User: The target is a methyltransferase domain-containing protein from Clostridium culturomicium, possibly one domain of a longer chain. The binder is a 65-residue miniprotein.
Target sequence: MFESRRYIFEEGFYKPLEDNIKKIIKQYLDTSKALKMLDVGCGEGFYSRGLSESINNLDIYAMDNAKDSIILGAKKEQKIKWFIGDLSNIPLKSNSMDLLLNIFTPSNYSEFTRILKSDGYLIKVVPGANYLKELRECAANQLANQKYSNESVIDYFSNHMNCEEVINLTYKMAVTKENIDNFLKVTPMMFNVDKEKLFVDDINEITLDFTIIVGNN
Starting binder: MKKFSYSLEDRKEVIKKNFEEIGQKVKKAKASEKNGKAIFDFEMEDGIEYNIIVVKKNGKPIIRF

The predicted pose of the binder on its target:
Amino acid sequence: MFESRRYIFEEGFYKPLEDNIKKIIKQYLDTSKALKMLDVGCGEGFYSRGLSESINNLDIYAMDNAKDSIILGAKKEQKIKWFIGDLSNIPLKSNSMDLLLNIFTPSNYSEFTRILKSDGYLIKVVPGANYLKELRECAANQLANQKYSNESVIDYFSNHMNCEEVINLTYKMAVTKENIDNFLKVTPMMFNVDKEKLFVDDINEITLDFTIIVGNN
Amino acid sequence: MKKFSYSLEDRKEVIKKNFEEIGQKVKKAKASEKNGKAIFDFEMEDGIEYNIIVVKKNGKPIIRF
Repeated sequence: MFESRRYIFEEGFYKPLEDNIKKIIKQYLDTSKALKMLDVGCGEGFYSRGLSESINNLDIYAMDNAKDSIILGAKKEQKIKWFIGDLSNIPLKSNSMDLLLNIFTPSNYSEFTRILKSDGYLIKVVPGANYLKELRECAANQLANQKYSNESVIDYFSNHMNCEEVINLTYKMAVTKENIDNFLKVTPMMFNVDKEKLFVDDINEITLDFTIIVGNN
Repeated sequence: MKKFSYSLEDRKEVIKKNFEEIGQKVKKAKASEKNGKAIFDFEMEDGIEYNIIVVKKNGKPIIRF
């Protein structure tokens, strides 16, 4: 799993998403000032490392409950303040963060609103309705529910934060069979799919689709 | 329903210009309004698509990608 996630990221499948997160940060926050950011559920820190390289005044904290992920991330970047933490009790002071990133991981809005400054921002990313639609259509007879919507996620976000903007970002990328194999290993909805019953030979392109939700405290 | 402080077309052109300043080439752009929210749809020459929904309604322009 760790190798598959790293492979997909390094192949550039998430590059447009990375670029947009950087643009959003620069648009909503004054990056000429010292800013504190927490990457909530950071994994190995792929997004935080890119931000650390791109935005010098961003003091980055990175938290995940997976010890091995934090160890791997900390080996690659020592400027980032890595820690093992639980979403239910984030070990940061109230009113301490200018920015939270919450990419593909669960949210705890009680903790988020506590640790964010009163003028702080949350950037939350979830898969869009068309994320990997080619693979989902190919596996349709093995999936319990082909339809996916994040309307409830956006509604729940808006109940706890002042939602400023929702950005749906969609693009397609060419894929190899090796790319597809790695996506199947890291995509939870596909974990129970019998790969031997998939006919992926005609899939040469996949859809990347993300919903980016920006809000403040 | 209040209008935004700029026309939707004016806002679309600002957003388009912002994309072009960072090197993205806009192929198609559309502005619309639904349920009091401004909606901007962009298709880039490289195939990337954006649907941008601006939720803030205080009459101040919010300039996004």
Where on the target does the binder sit?

Advisor: It covers two neighboring surfaces. One is helical, running from the target's Pro16 to Tyr28, with Asn20, Lys23, Lys26 and Gln27 exposed. The other is a strand from Cys163 to Tyr171, with Glu164 and Glu165 near one end. The binder lays its own third strand, roughly residues 48 to 54, along that target strand, so backbone hydrogen bonds join the two. Its first helix and its C-terminal loop reach toward the target's helical side. All of this, structures and changes in binding alike, comes from a computer model's predictions; nothing is measured in a lab.

User: The first mutant carries I62L, in the C-terminal loop. How does it fare?

Advisor: It is expected to enhance affinity, so Leu62 joins the current lead. Ile62 only grazes the target's Glu164, and Leu62 makes similarly light contact with the target's Gln27 and Glu165. The two side chains are equally greasy and differ only in shape, so these contacts don't really explain the gain.

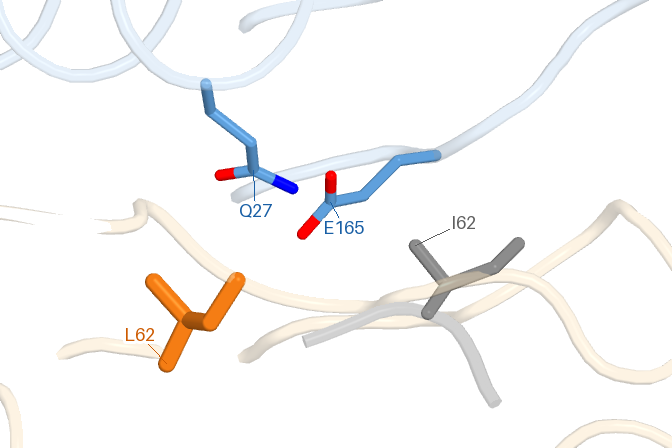
I62L, with the old side chain in gray, the new one in orange and the target's Gln27 and Glu165 in blue; the old binder is laid onto the new pose. Throughout, dashed lines are the polar contacts of just the one model drawn; the text follows the consensus of the predictions, so the two can differ.

User: Next come two changes together: I22F in the first helix and K56G in the loop after the third strand.

Advisor: The pair is predicted to enhance affinity, and both changes carry forward. Phe22 rests against the target's Lys23, just as Ile22 does. At position 56, the lysine's salt bridge with the target's Glu164 disappears, but the backbone hydrogen bond to Glu164 stays and another forms with Cys163. Perhaps the larger, aromatic Phe22 covers Lys23 better, but the two changes aren't separated, so neither earns the credit.

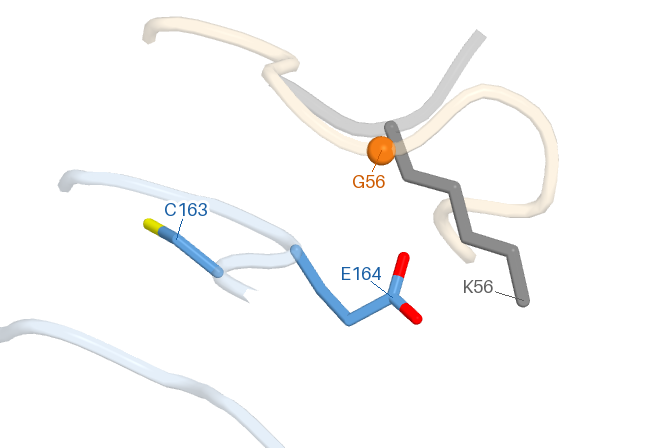
K56G, shown with the target's Cys163 and Glu164.

User: What about Q24Y, in the loop after the first helix, combined with I53L in the third strand?

Advisor: This mutant is expected to reduce affinity severely, and the current lead stays as it is. In the lead, Gln24 hydrogen-bonds to the target's Lys23, and the backbone of Ile53 pairs with the target's Val166. The model can't place the mutant reliably, so its new contacts can't be read, nor can the blame be divided between the two changes.

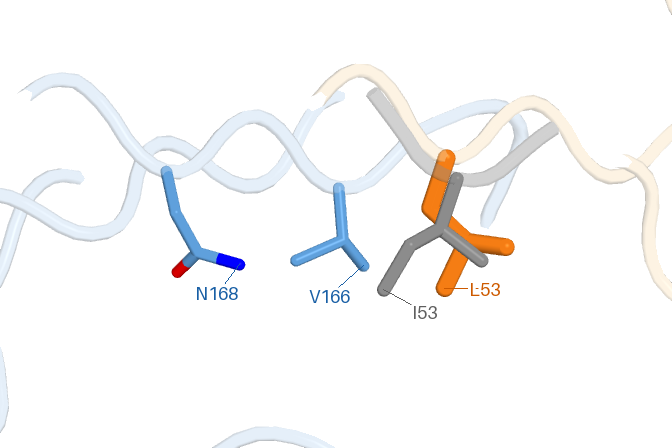
I53L, shown with the target's Val166 and Asn168, the mutant laid onto the earlier design's pose.

User: And K57E with G59A, both in the C-terminal loop?

Advisor: Hardly any difference is predicted in affinity, so neither change is kept. Lys57 has no steady contact in the lead; Glu57 lightly touches the target's Glu164. Ala59 keeps the backbone hydrogen bond to Glu164 and adds a small side-chain contact with it. Placing one acid beside another is unlikely to help, though any cost here appears small or offset.

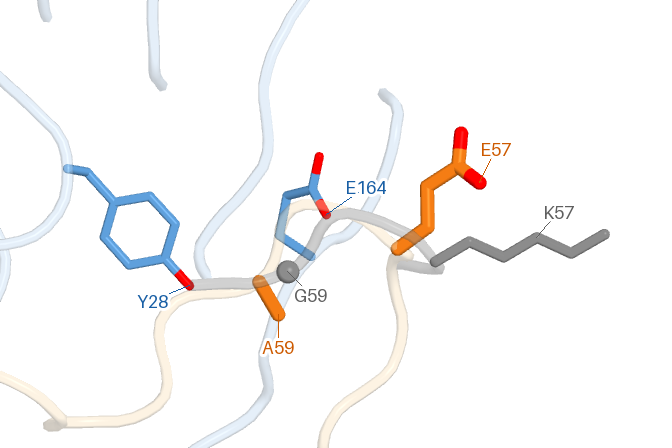
K57E and G59A, shown with the target's Tyr28 and Glu164.

User: Now I53L by itself.

Advisor: A large loss of affinity is predicted from this one change, and the current lead keeps Ile53. It also suggests that I53L alone could account for much of the earlier drop beside Q24Y. Yet the backbone hydrogen bonds to the target's Val166 remain in place. Leucine matches isoleucine in size and greasiness, so the shape of the side chain may matter, but the listed contacts don't show why.

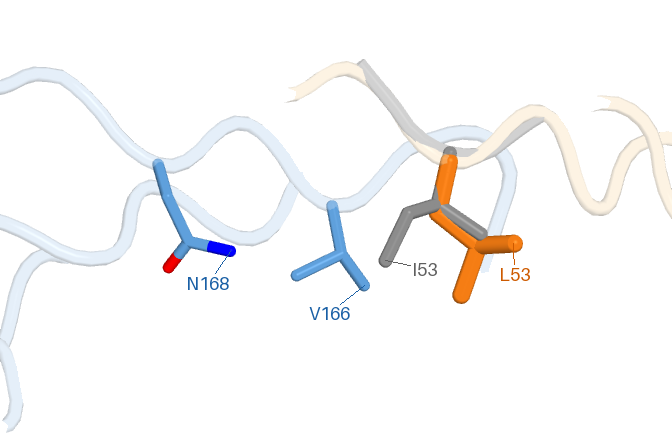
I53L on its own, shown with the target's Val166 and Asn168.

User: Y50I, also in the third strand?

Advisor: It is expected to reduce affinity by a wide margin, and Tyr50 stays. Tyr50 hydrogen-bonds to the target's Asn20 and packs against both Asn20 and Leu169, linking the target's helix to its strand. Ile50 still meets Leu169 but loses Asn20 entirely. The pose shifts too, and the binder's Val54 picks up contact with Glu165. The likely reason is that isoleucine has no polar group with which to replace the bond to Asn20.

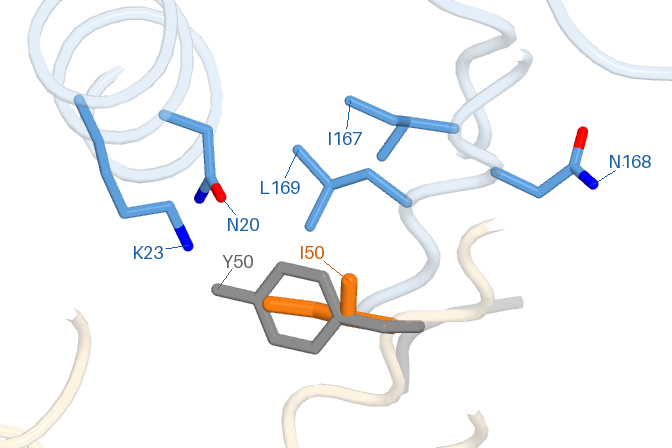
Y50I, shown with the target's Asn20, Lys23, Ile167, Asn168 and Leu169.

User: One strand position earlier, what does E49K do?

Advisor: Affinity is predicted to stay about level, so the change isn't adopted here. Residue 49 meets the target through its backbone, which pairs with the backbone of the target's Thr170, and that pairing is the same with either residue. Since the side chain has no listed contact, swapping its charge plausibly matters little.

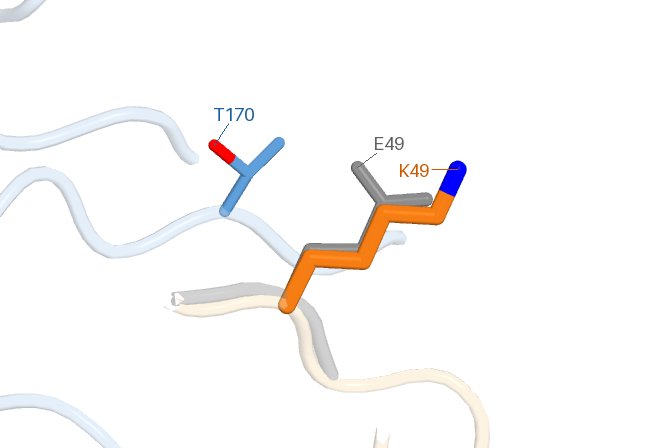
E49K, shown with the target's Thr170.

User: Suppose Q24Y and Y50I are made together.

Advisor: The double mutant is expected to reduce affinity, and the current lead is unchanged. Tyr24 trades Gln24's hydrogen bond with the target's Lys23 for a hydrogen bond and packing with Asp19. Ile50 now sits against Pro16 and Tyr171, leaving Asn20 and Leu169. The whole pose differs, so the contacts can't be compared one for one, but losing the polar link to Asn20 again fits the result.

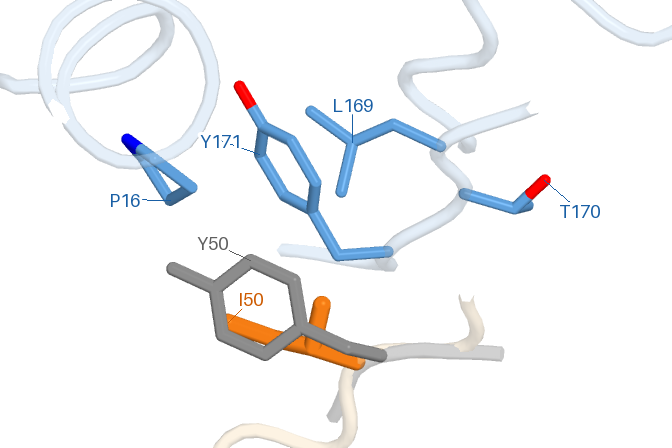
Y50I in the double mutant, shown with the target's Pro16, Leu169, Thr170 and Tyr171, the old binder laid onto the new pose.

User: A mutant with four changes: I48M and Y50S in the third strand, L62D and I63S in the C-terminal loop.

Advisor: A steep drop in affinity is predicted, and none of the four is kept. In the lead, Ile48 packs on the target's Pro16 and Tyr171, Tyr50 engages Asn20 and Leu169, Leu62 rests on the target's Ile24, and Ile63 brushes Lys23 and Gln27. No trustworthy pose emerges for the mutant. Three of the changes put small or charged polar groups where greasy or aromatic ones sit, a plausible cause, but the individual shares are unknown.

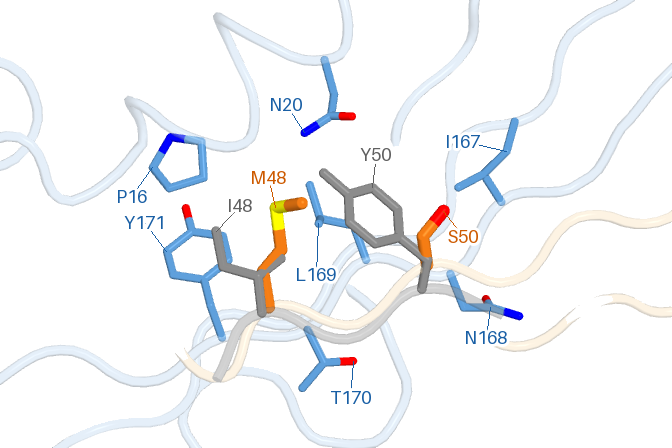
I48M and Y50S, shown with the target's Pro16, Asn20, Ile167, Asn168, Leu169, Thr170 and Tyr171, the mutant laid onto the earlier design's pose.

User: Another four: E49K in the strand, with N58K, G59A and L62K in the loop.

Advisor: Together they are expected to enhance affinity, and all four enter the current lead. The contacts hardly advertise it. Lys49 keeps its backbone pairing with the target's Thr170, and Lys58 grazes Glu164 much as Asn58 does. Ala59 loses the backbone hydrogen bond to Glu164, while Lys62 gives up Ile24 for a light touch on Gln27. Added positive charge near the target's acidic Glu164 may help, but that is only an inference. E49K alone makes little difference in the earlier lead, and the other contributions aren't isolated.

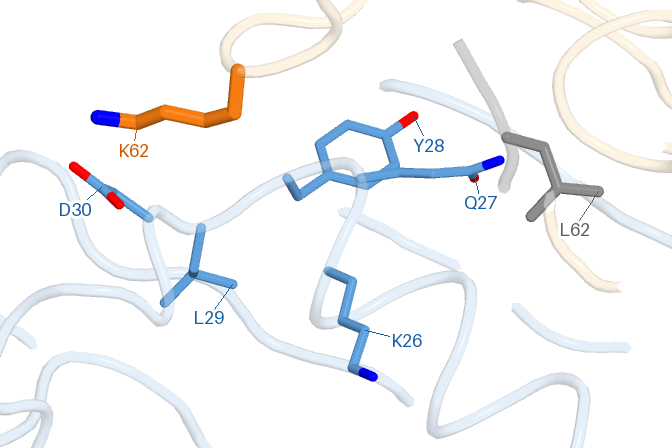
L62K, shown with the target's Lys26, Gln27, Tyr28, Leu29 and Asp30, the old binder laid onto the new pose.

User: In the first helix, try F19H and F22Y.

Advisor: This pair is predicted to reduce affinity, so both phenylalanines remain. In the lead, Phe19 packs on the target's Lys23, and Phe22 packs on Lys23 and Lys26. His19 forms a hydrogen bond to Lys23 instead, while Tyr22 keeps Lys23 but loses Lys26. Both replacements are more polar, so weaker packing against the lysines' long side chains may be the cost. Which change matters more can't be told.

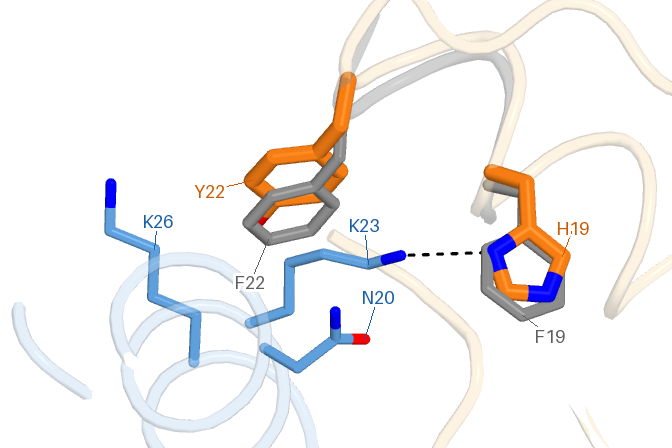
F19H and F22Y, shown with the target's Asn20, Lys23 and Lys26.

User: I53L returns, this time with V54W beside it.

Advisor: The combination is expected to reduce affinity, and the current lead holds. Leu53 again keeps its backbone pairing with the target's Val166. Trp54 packs on Glu165, where Val54 only skims Glu164 and Glu165. The extra contact doesn't rescue the mutant. I53L is already costly alone in an earlier lead, so it may be responsible here too, though V54W isn't tested separately.

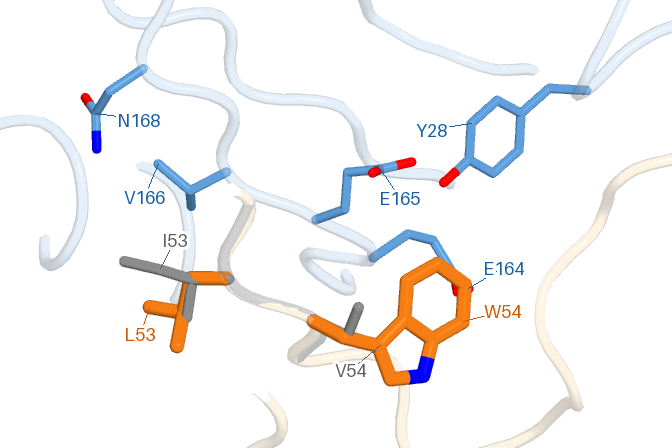
I53L and V54W, shown with the target's Tyr28, Glu164, Glu165, Val166 and Asn168.

User: What if Lys62 is trimmed away with K62G?

Advisor: Affinity is predicted to hold roughly steady, and the lead keeps Lys62. The lysine's light touch on the target's Gln27 vanishes, leaving no steady contact. So little is lost at the interface that a flat result makes sense.

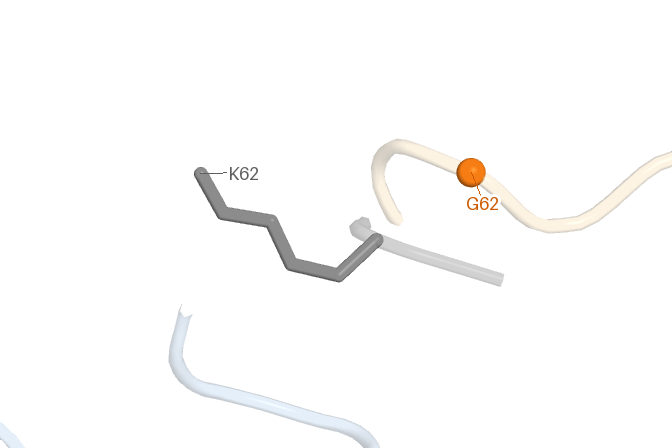
K62G, with no target residue close enough to be drawn, the old binder laid onto the new pose.

User: Next, I48Q in the strand and G56R in the loop.

Advisor: The two are expected to reduce affinity, and neither is carried forward. Gln48 exchanges packing on the target's Pro16 and Tyr171 for a side-chain hydrogen bond to the backbone of Lys172. Arg56 gains packing and a salt bridge with Glu165, but the backbone hydrogen bond to Glu164 goes. The pose is different as well. Putting polar glutamine in a greasy spot is one plausible reason; the new salt bridge evidently doesn't make up the difference.

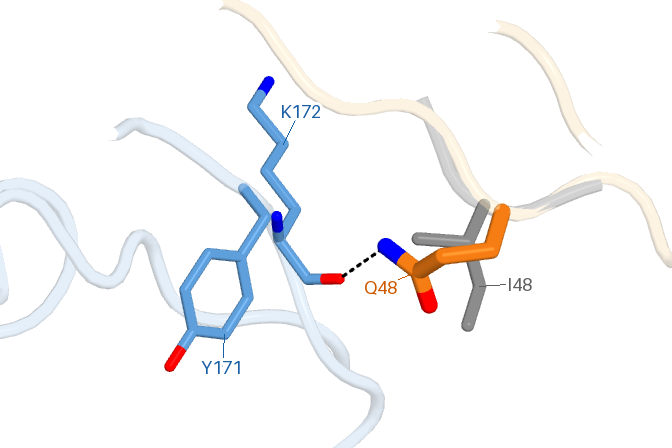
I48Q, shown with the target's Tyr171 and Lys172, the old binder laid onto the new pose.

User: Four more at once: N51A and I52T in the strand, K58D and K62N in the loop.

Advisor: A large reduction in affinity is predicted, and the lead stays put. There, Asn51 pairs with the target's Asn168 through its backbone and also hydrogen-bonds to it, Ile52 packs on Ile167, and Lys58 and Lys62 lightly touch Glu164 and Gln27. The mutant has no dependable pose. Alanine can't supply Asn51's polar side chain, and Asp58 would put negative charge near Glu164; either could contribute, but nothing separates the four.

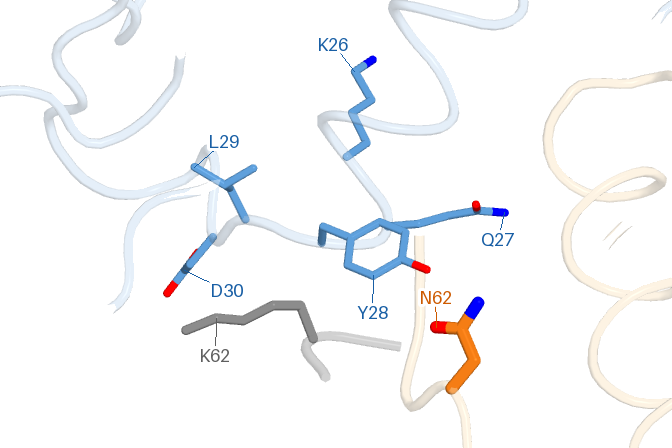
K62N, shown with the target's Lys26, Gln27, Tyr28, Leu29 and Asp30, the mutant laid onto the earlier design's pose.

User: And F22I in the helix with I48T, N51Q and V55P in and just after the strand?

Advisor: This mutant is also expected to reduce affinity, with no change retained. Ile22 keeps the target's Lys23 but loses Lys26, and Thr48 keeps Tyr171 but loses Pro16. Gln51 preserves both kinds of hydrogen bond to Asn168. Pro55 still packs on Cys163, but its backbone bond to Glu164 is gone. The pose shifts, and Phe19 and Gly56 lose their contacts with Lys23 and Glu164. Smaller side chains at 22 and 48 may cover less of the target, though the effects remain entangled.

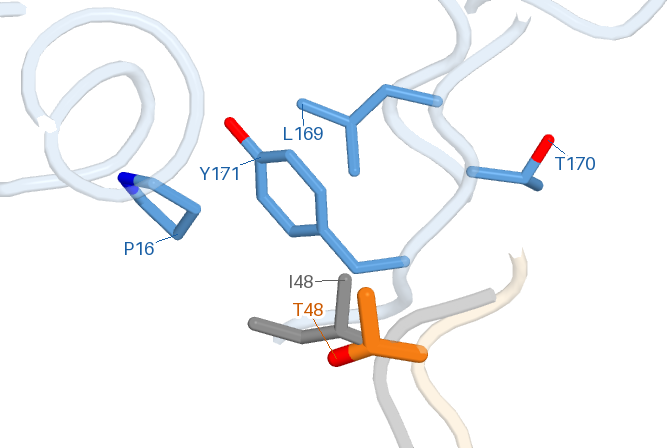
I48T, shown with the target's Pro16, Leu169, Thr170 and Tyr171.

User: Finally, Y50W puts a larger aromatic ring at position 50.

Advisor: It is predicted to reduce affinity, so Tyr50 stays. Trp50 packs widely, on the target's Asn20, Ile24, Ile167 and Leu169, but the hydrogen bond to Asn20 is lost. Around it, Ile48 moves from Tyr171 to Leu169, Val55 gains Glu165 and Phe65 gains Lys23, while Phe19 and Phe22 let go of Lys23. The larger ring may disturb its neighbors, so more contact at one position need not mean tighter predicted binding.

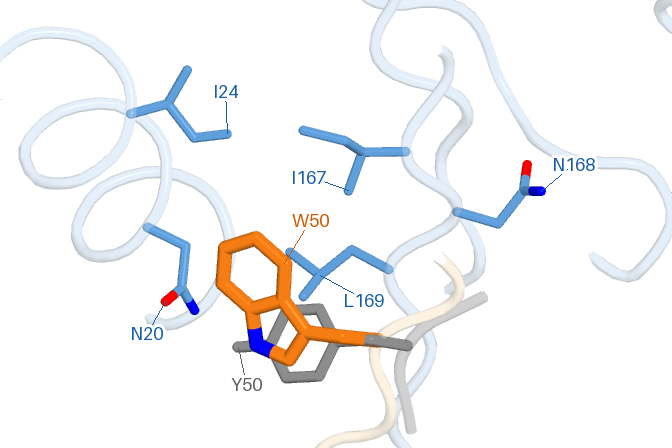
Y50W, shown with the target's Asn20, Ile24, Ile167, Asn168 and Leu169.

User: Which design stands as the overall best?

Advisor: The lead that combines I22F, E49K, K56G, N58K, G59A and I62K, the last reached by way of leucine. Its affinity is predicted to be far better than the starting design's, with a confident modelled interface.
Final binder: MKKFSYSLEDRKEVIKKNFEEFGQKVKKAKASEKNGKAIFDFEMEDGIKYNIIVVGKKAKPKIRF

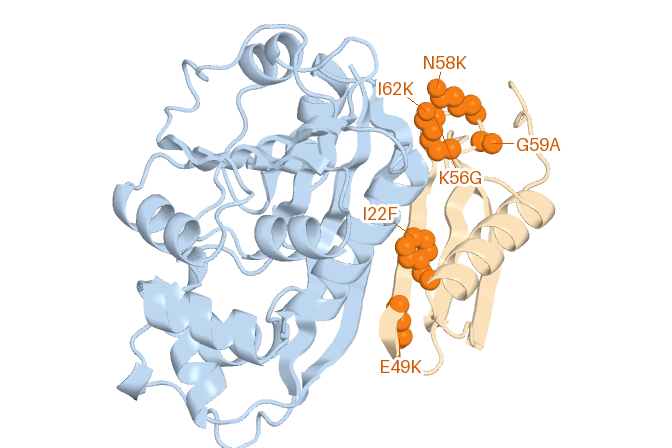
The whole final complex, with the target in pale blue, the binder in pale orange and the side chains that differ from the start as orange spheres.

User: So what does this target want from a binder?

Advisor: Above all, the predictions favor a strand that pairs with the target's 164 to 170 stretch, with the right side chains on it. Position 50 wants tyrosine, which both packs and hydrogen-bonds to Asn20; isoleucine and tryptophan each lower predicted affinity on their own. Position 53 wants isoleucine, since leucine alone is costly even with the backbone pairing intact.

Other preferences are less certain, because the changes came in groups. Greasy isoleucines at 48 and 52 suit Pro16, Tyr171 and Ile167, and Asn51 suits Asn168. Phenylalanines at 19 and 22 suit the lysines on the target's helix. Val55 and Gly56 keep backbone bonds to Glu164.

Some places are forgiving. Position 49 accepts glutamate or lysine, and 62 accepts lysine or glycine. The lysine at 58 and alanine at 59 arrive within a favorable group, so their own value is unresolved.

What the predictions advise against is disturbing Tyr50 or Ile53, and trading the strand's greasy packing or backbone pairing for a new polar contact. A salt bridge or a bigger ring can look attractive and still come with weaker predicted binding.